Mutational analysis of a nanobody designed against a PIN domain nuclease

Target, the PIN domain nuclease of a Streptacidiphilus jiangxiensis toxin-antitoxin system: MTSSSLRAVPDASAVLAFVFDEQGAHAVEQLLPVSAIGTDNLTEVLVRCHARGYQRTGQELAADLQALGLQVVNGTTADQAARAAELVHLSKLEKDKHNGRTLARGDGQALALAERLGLPVVTGDTLWTELQHLVQVQIALFR

Starting binder, a 113-residue nanobody (VHH): QVQLVESGGGLVQPGRSLRLSCAASGYIDSSYAMAWYRQAPGKQRELVASILSPRFTNYADSVKGRFTISRDNGKNTVYLQMNSLKPEDTAVYYCNVDVTDYWGQGTQVTVSS

The two are predicted to dock like this:
Amino acid sequence: MTSSSLRAVPDASAVLAFVFDEQGAHAVEQLLPVSAIGTDNLTEVLVRCHARGYQRTGQELAADLQALGLQVVNGTTADQAARAAELVHLSKLEKDKHNGRTLARGDGQALALAERLGLPVVTGDTLWTELQHLVQVQIALFR
Amino acid sequence: QVQLVESGGGLVQPGRSLRLSCAASGYIDSSYAMAWYRQAPGKQRELVASILSPRFTNYADSVKGRFTISRDNGKNTVYLQMNSLKPEDTAVYYCNVDVTDYWGQGTQVTVSS
């Protein structure tokens, strides 16, 4: 199996902005052919689409995203899971610096995947840019 | 409270086109899907098409390639362009805001020689 060179890990918010045609959707669309997503974040995307009334199955939606070039990374290592949990914990230790905002579990999972792959993470959440000092990869905003 | 009003139905010959409209009164979050269903006499209501966003639509197999769903969020309106109509498309067409149980009163489409 061959794939394009990967260049980014979009979080769920980035993929959802594309699916919902929100601000920044075009930028995310152009990244999809070189993007990777973990199964946990893909689950979040699919759940959120169904909550908005998407009529097709999650498997059909996932196939559509993959046909647009999004690559699904199957499996999470124990080190990746531990790192995701650590990032969430560290964000909570700093929450007073960020108006009470912290990383959700899925946010830690996207960041840990990006670190595992050595790729920048792409998000719509400005909190993440305030947390750049905690992560080993570049954080970019798609909007 | 939301009210949905379908329009654009009528009697047409096979092979012709119709465009249905569904206008919503009241607030609808533009990120919720909207859909068209149809019900022929003696049959269960079936999904015809739904739209979440311009690139994420869904169609019944029987209408793929002939029907196109679209929406204008600025006007709270969803459309169904129905091309190459067949007698089998004869039904009352209803619009619906998905995830809610709000339905319009329907518009009749009759395809007959």

The site comprised target helical residues F18, V19, F20, A25, H26, E29, C49, A51, R52, L61, D64, L65 and L68, together with loop residues D21 and G53 to R56. The starting binder engaged it through all three complementarity-determining regions (CDRs) and framework residue L47. Numbering is sequential along each chain and follows no antibody scheme. Structures and binding changes alike came from computational prediction, not laboratory measurement. Each variant was built on and compared with the baseline, the best design up to that point.

S53T, in CDR2, was predicted to be deleterious. Binder S53 had formed a hydrogen bond to the backbone of target V19, and the threonine variant could not be placed reliably on the target. Threonine retains a hydroxyl, so its added methyl group may have crowded this close approach to the backbone.

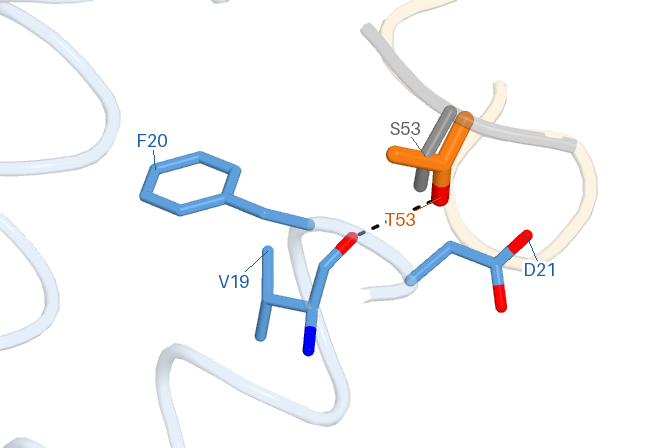
S53T beside target V19, F20 and D21, with the old side chain in gray, the new one in orange and target residues in blue. Here and below, any dashes link polar atoms that lie close in one sampled model; some don't hold up in repeat predictions, and the text doesn't count them.

D98G, in CDR3, was predicted to boost binding and became the baseline. Binder D98 had rested against target Q55 and hydrogen-bonded to it, whereas glycine only grazed target R52, G53 and Q55. Elsewhere, binder L52 gained contact with target C49. Removing the side chain may have let the target loop settle more favorably against the binder, outweighing the lost hydrogen bond.

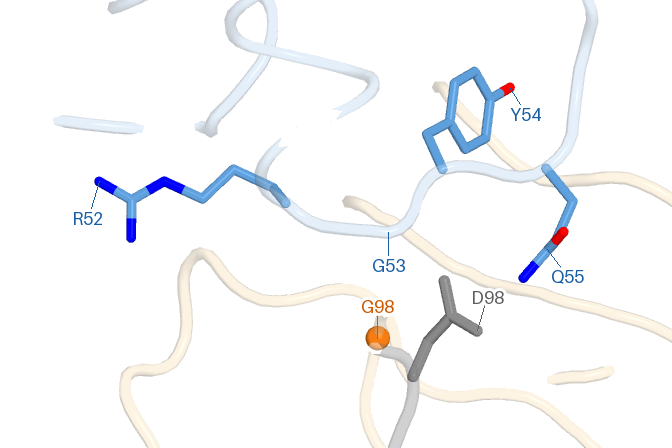
D98G with target R52, G53, Y54 and Q55.

With R55S, in CDR2, predicted affinity decreased sharply. Binder R55 had formed a salt bridge with target E29, and the variant yielded no dependable binding mode. Serine is short and uncharged, so loss of that ion pair was a plausible cause.

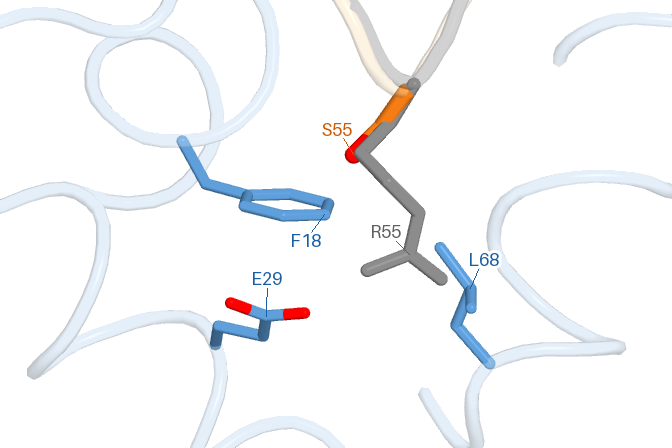
R55S with target F18, E29 and L68.

R55Y was predicted to diminish binding. Tyrosine lay against target F18 and E29 and replaced the salt bridge to E29 with a hydrogen bond. The penalty was smaller than for serine, suggesting that a large polar residue could supply some of arginine's reach without making up for its charge.

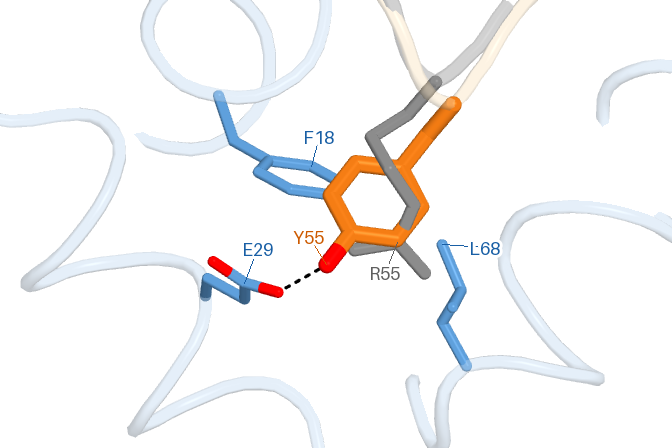
R55Y with target F18, E29 and L68.

T57A, in CDR2, gave a large increase in predicted affinity and joined D98G in the baseline. The backbone of binder T57 had hydrogen-bonded to target Y54, while alanine made no persistent target contact. However, binder A33 and S50 now packed against target Y54, and S50 gained a hydrogen bond to target Q55. Contacts of binder Y32 with target R52 and binder P54 with target D21 were lost. The benefit therefore appeared indirect, perhaps because the smaller, unbranched residue allowed its neighbors to reseat on the target loop.

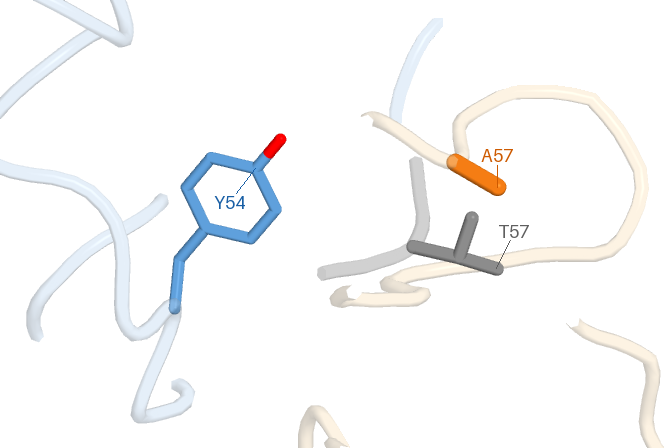
T57A with target Y54.

G98R was predicted to be strongly deleterious. Glycine had only brushed target G53 and Q55, whereas arginine packed against G53. Binder S31 exchanged packing against target R52 for a hydrogen bond and reached target F20, and binder Y32 regained target R52. Meanwhile, binder A33 and A35 lost their contacts with target Y54 and Q55, respectively. The long side chain seemed to have shifted the binder away from that part of the loop.

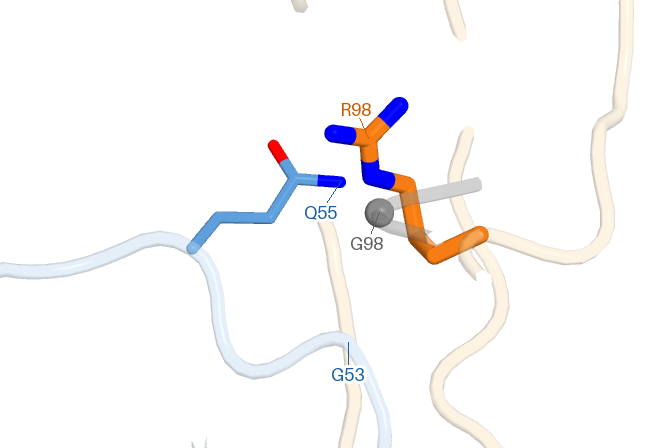
G98R with target G53 and Q55.

Predicted affinity also fell steeply with G98Y. Tyrosine lay against target R52 and G53, binder S31 traded packing for a hydrogen bond to target R52, and binder Y32 and P54 recovered target R52 and D21, respectively. Binder A33 and A35 again parted from target Y54 and Q55. A neutral residue thus behaved much like arginine, pointing to bulk more than charge.

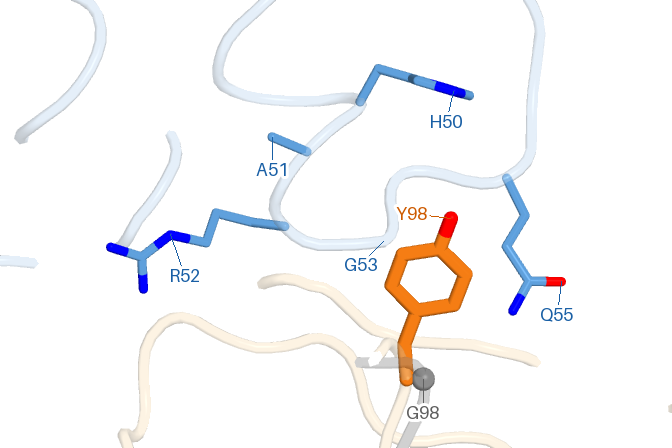
G98Y with target H50, A51, R52, G53 and Q55, the old binder superposed on the new pose.

G98L was predicted to diminish binding greatly. The leucine variant had no trustworthy modelled complex, so its contacts could not be compared with the light touch of glycine. A hydrophobic side chain appeared no more suitable here than a charged one.

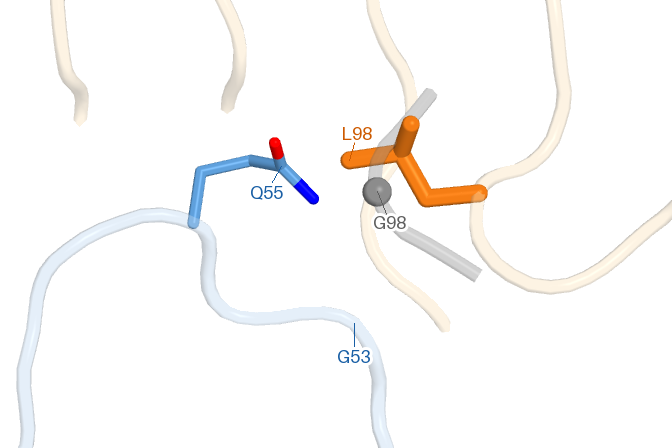
G98L with target G53 and Q55.

G98V likewise caused a large decrease in predicted affinity. Valine contacted target G53, binder S31 gained target F20 and a hydrogen bond to target R52, and binder Y32 also met R52. Binder A33 lost target Y54, and both A35 and framework Y37 of the binder lost target Q55, consistent with another displacement of the loop.

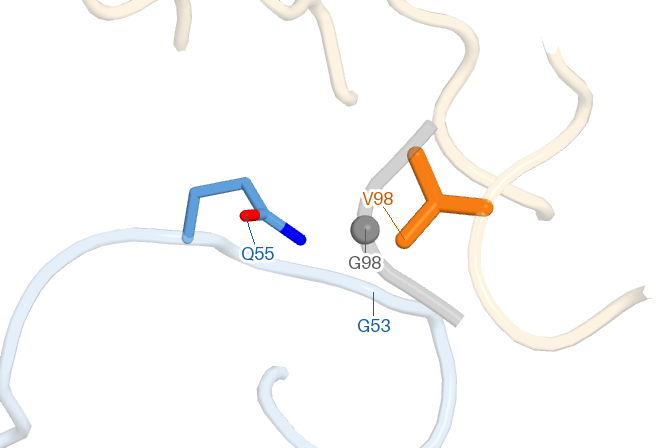
G98V with target G53 and Q55.

G98A was predicted to be strongly deleterious as well, and glycine stayed in the baseline. Alanine sat against target G53 and reproduced the gains and losses seen with valine. Because even a methyl group was costly, position 98 probably required either the empty space or the backbone freedom that glycine provides.

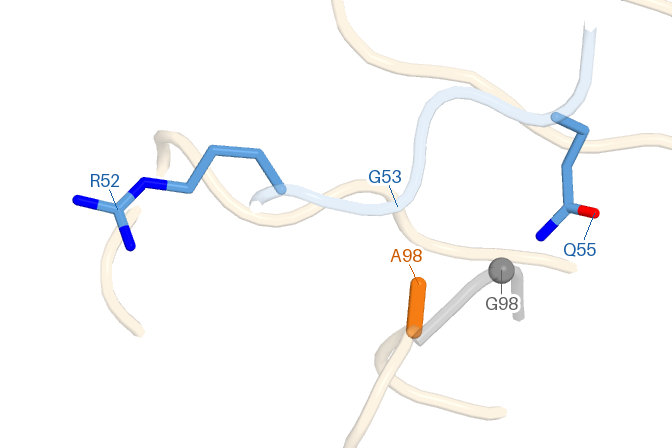
G98A with target R52, G53 and Q55.

S50F, in CDR2, was predicted to weaken binding severely. Binder S50 had been tucked against target Y54 and hydrogen-bonded to target Q55, and with phenylalanine no convincing complex emerged. The ring could not supply that hydrogen bond and was probably too large for the space.

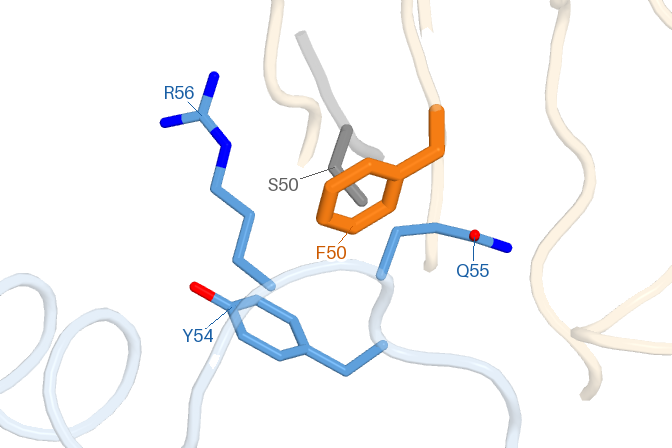
S50F with target Y54, Q55 and R56.

S31T, in CDR1, was predicted to be neutral and was not carried forward. Threonine leaned on target R52 as serine had, suggesting that the extra methyl group was accommodated but added nothing useful.

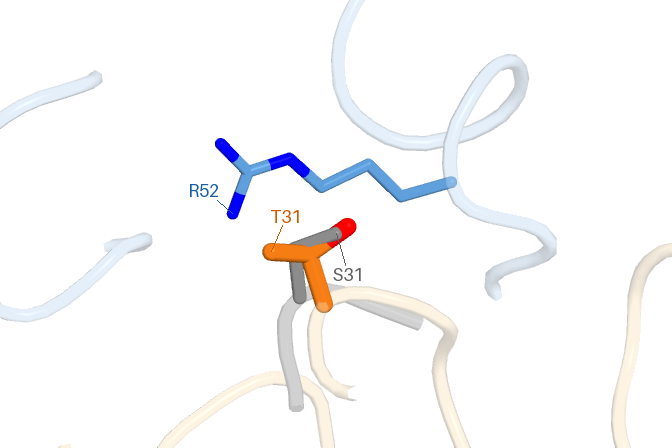
S31T with target R52.

For F56T, in CDR2, predicted affinity dropped substantially. Binder F56 had occupied a largely hydrophobic patch formed by target V19, Y54, L61, L65 and L68, and the variant's placement was uncertain. A small polar side chain presumably could not cover the nonpolar surface that the ring had buried.

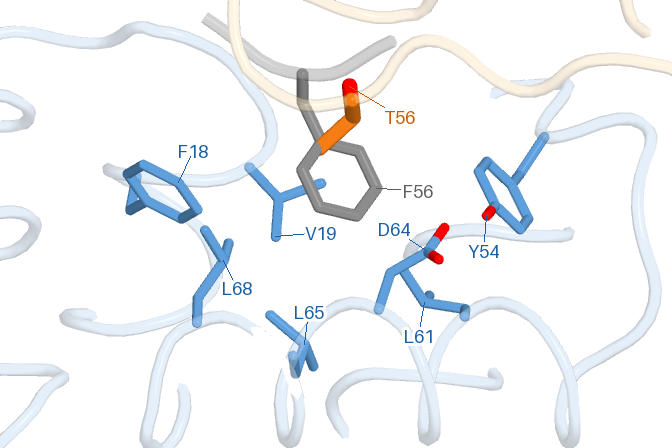
F56T with target F18, V19, Y54, L61, D64, L65 and L68.

N58G, in CDR2, was predicted to be beneficial and entered the baseline. Binder N58 had hydrogen-bonded to target Y54 and D64 and contacted target R56 and D64, whereas glycine made only a backbone hydrogen bond to Y54. Binder S50 gained a hydrogen bond to the backbone of target Q55 and contact with target R56, and binder F56 reached target D64. Binder A33 lost target Y54, and binder R55 lost target H26. Removing the side chain may have let this CDR2 strand lie closer along the target loop.

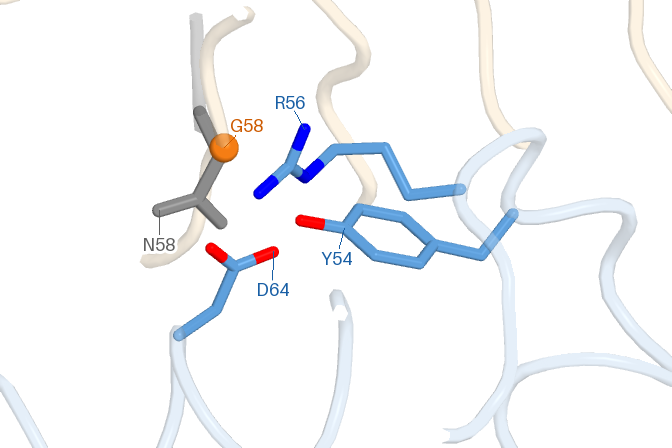
N58G with target Y54, R56 and D64.

L52F, in CDR2, decreased predicted affinity, so leucine was retained. Both side chains contacted target V19, F20, C49, R52 and Y54. With phenylalanine, binder S31 switched from packing to hydrogen bonding with target R52, and binder A33 and S53 gained target Y54 and D21, respectively. Binder S50, however, lost its packing against target Q55 and its hydrogen bond to that residue's backbone. The larger ring may have wedged the strand away from the loop without reaching any new partner itself.

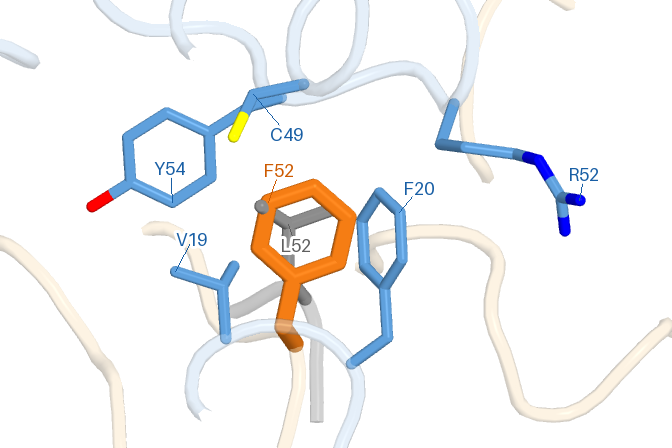
L52F with target V19, F20, C49, R52 and Y54.

The best design overall was D98G+T57A+N58G. Its interface was modelled with confidence, and its predicted binding was far better than that of the starting nanobody.

Final sequence: QVQLVESGGGLVQPGRSLRLSCAASGYIDSSYAMAWYRQAPGKQRELVASILSPRFAGYADSVKGRFTISRDNGKNTVYLQMNSLKPEDTAVYYCNVGVTDYWGQGTQVTVSS

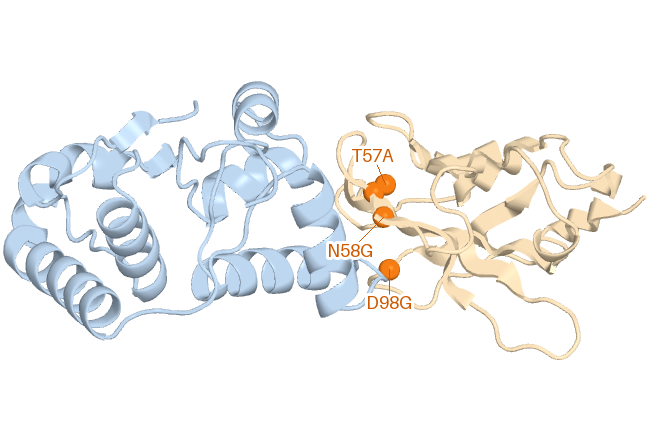
The final complex, with the target in pale blue, the binder in pale orange and the mutated positions of D98G+T57A+N58G as orange spheres.

Taken together, the predictions favored an interface carried mainly by CDR2. Binder F56 supplied an aromatic ring for the patch around target V19, Y54, L61, L65 and L68, and binder L52 a medium-sized aliphatic group beside target F20 and C49. Binder R55 provided a long, positive side chain that formed salt bridges with target D21 and E29 in the final model. Small hydroxyl-bearing residues suited binder positions 50 and 53, which hydrogen-bonded to target Q55 and the V19 backbone, respectively, while position 31 accepted serine or threonine. A backbone hydrogen bond from binder A33 to target R52 and contacts of binder A35, Y37, L47 and N96 with target Q55 also lined the interface, although these positions were not varied.

Facing the target loop from G53 to R56, the predictions favored minimal side chains: glycine at binder positions 58 and 98, with alanine nearby at 57, even at the cost of direct hydrogen bonds. They disfavored every side chain tried at 98, phenylalanine at 50 or 52, branching at 53, loss of the charge at 55 and loss of the ring at 56.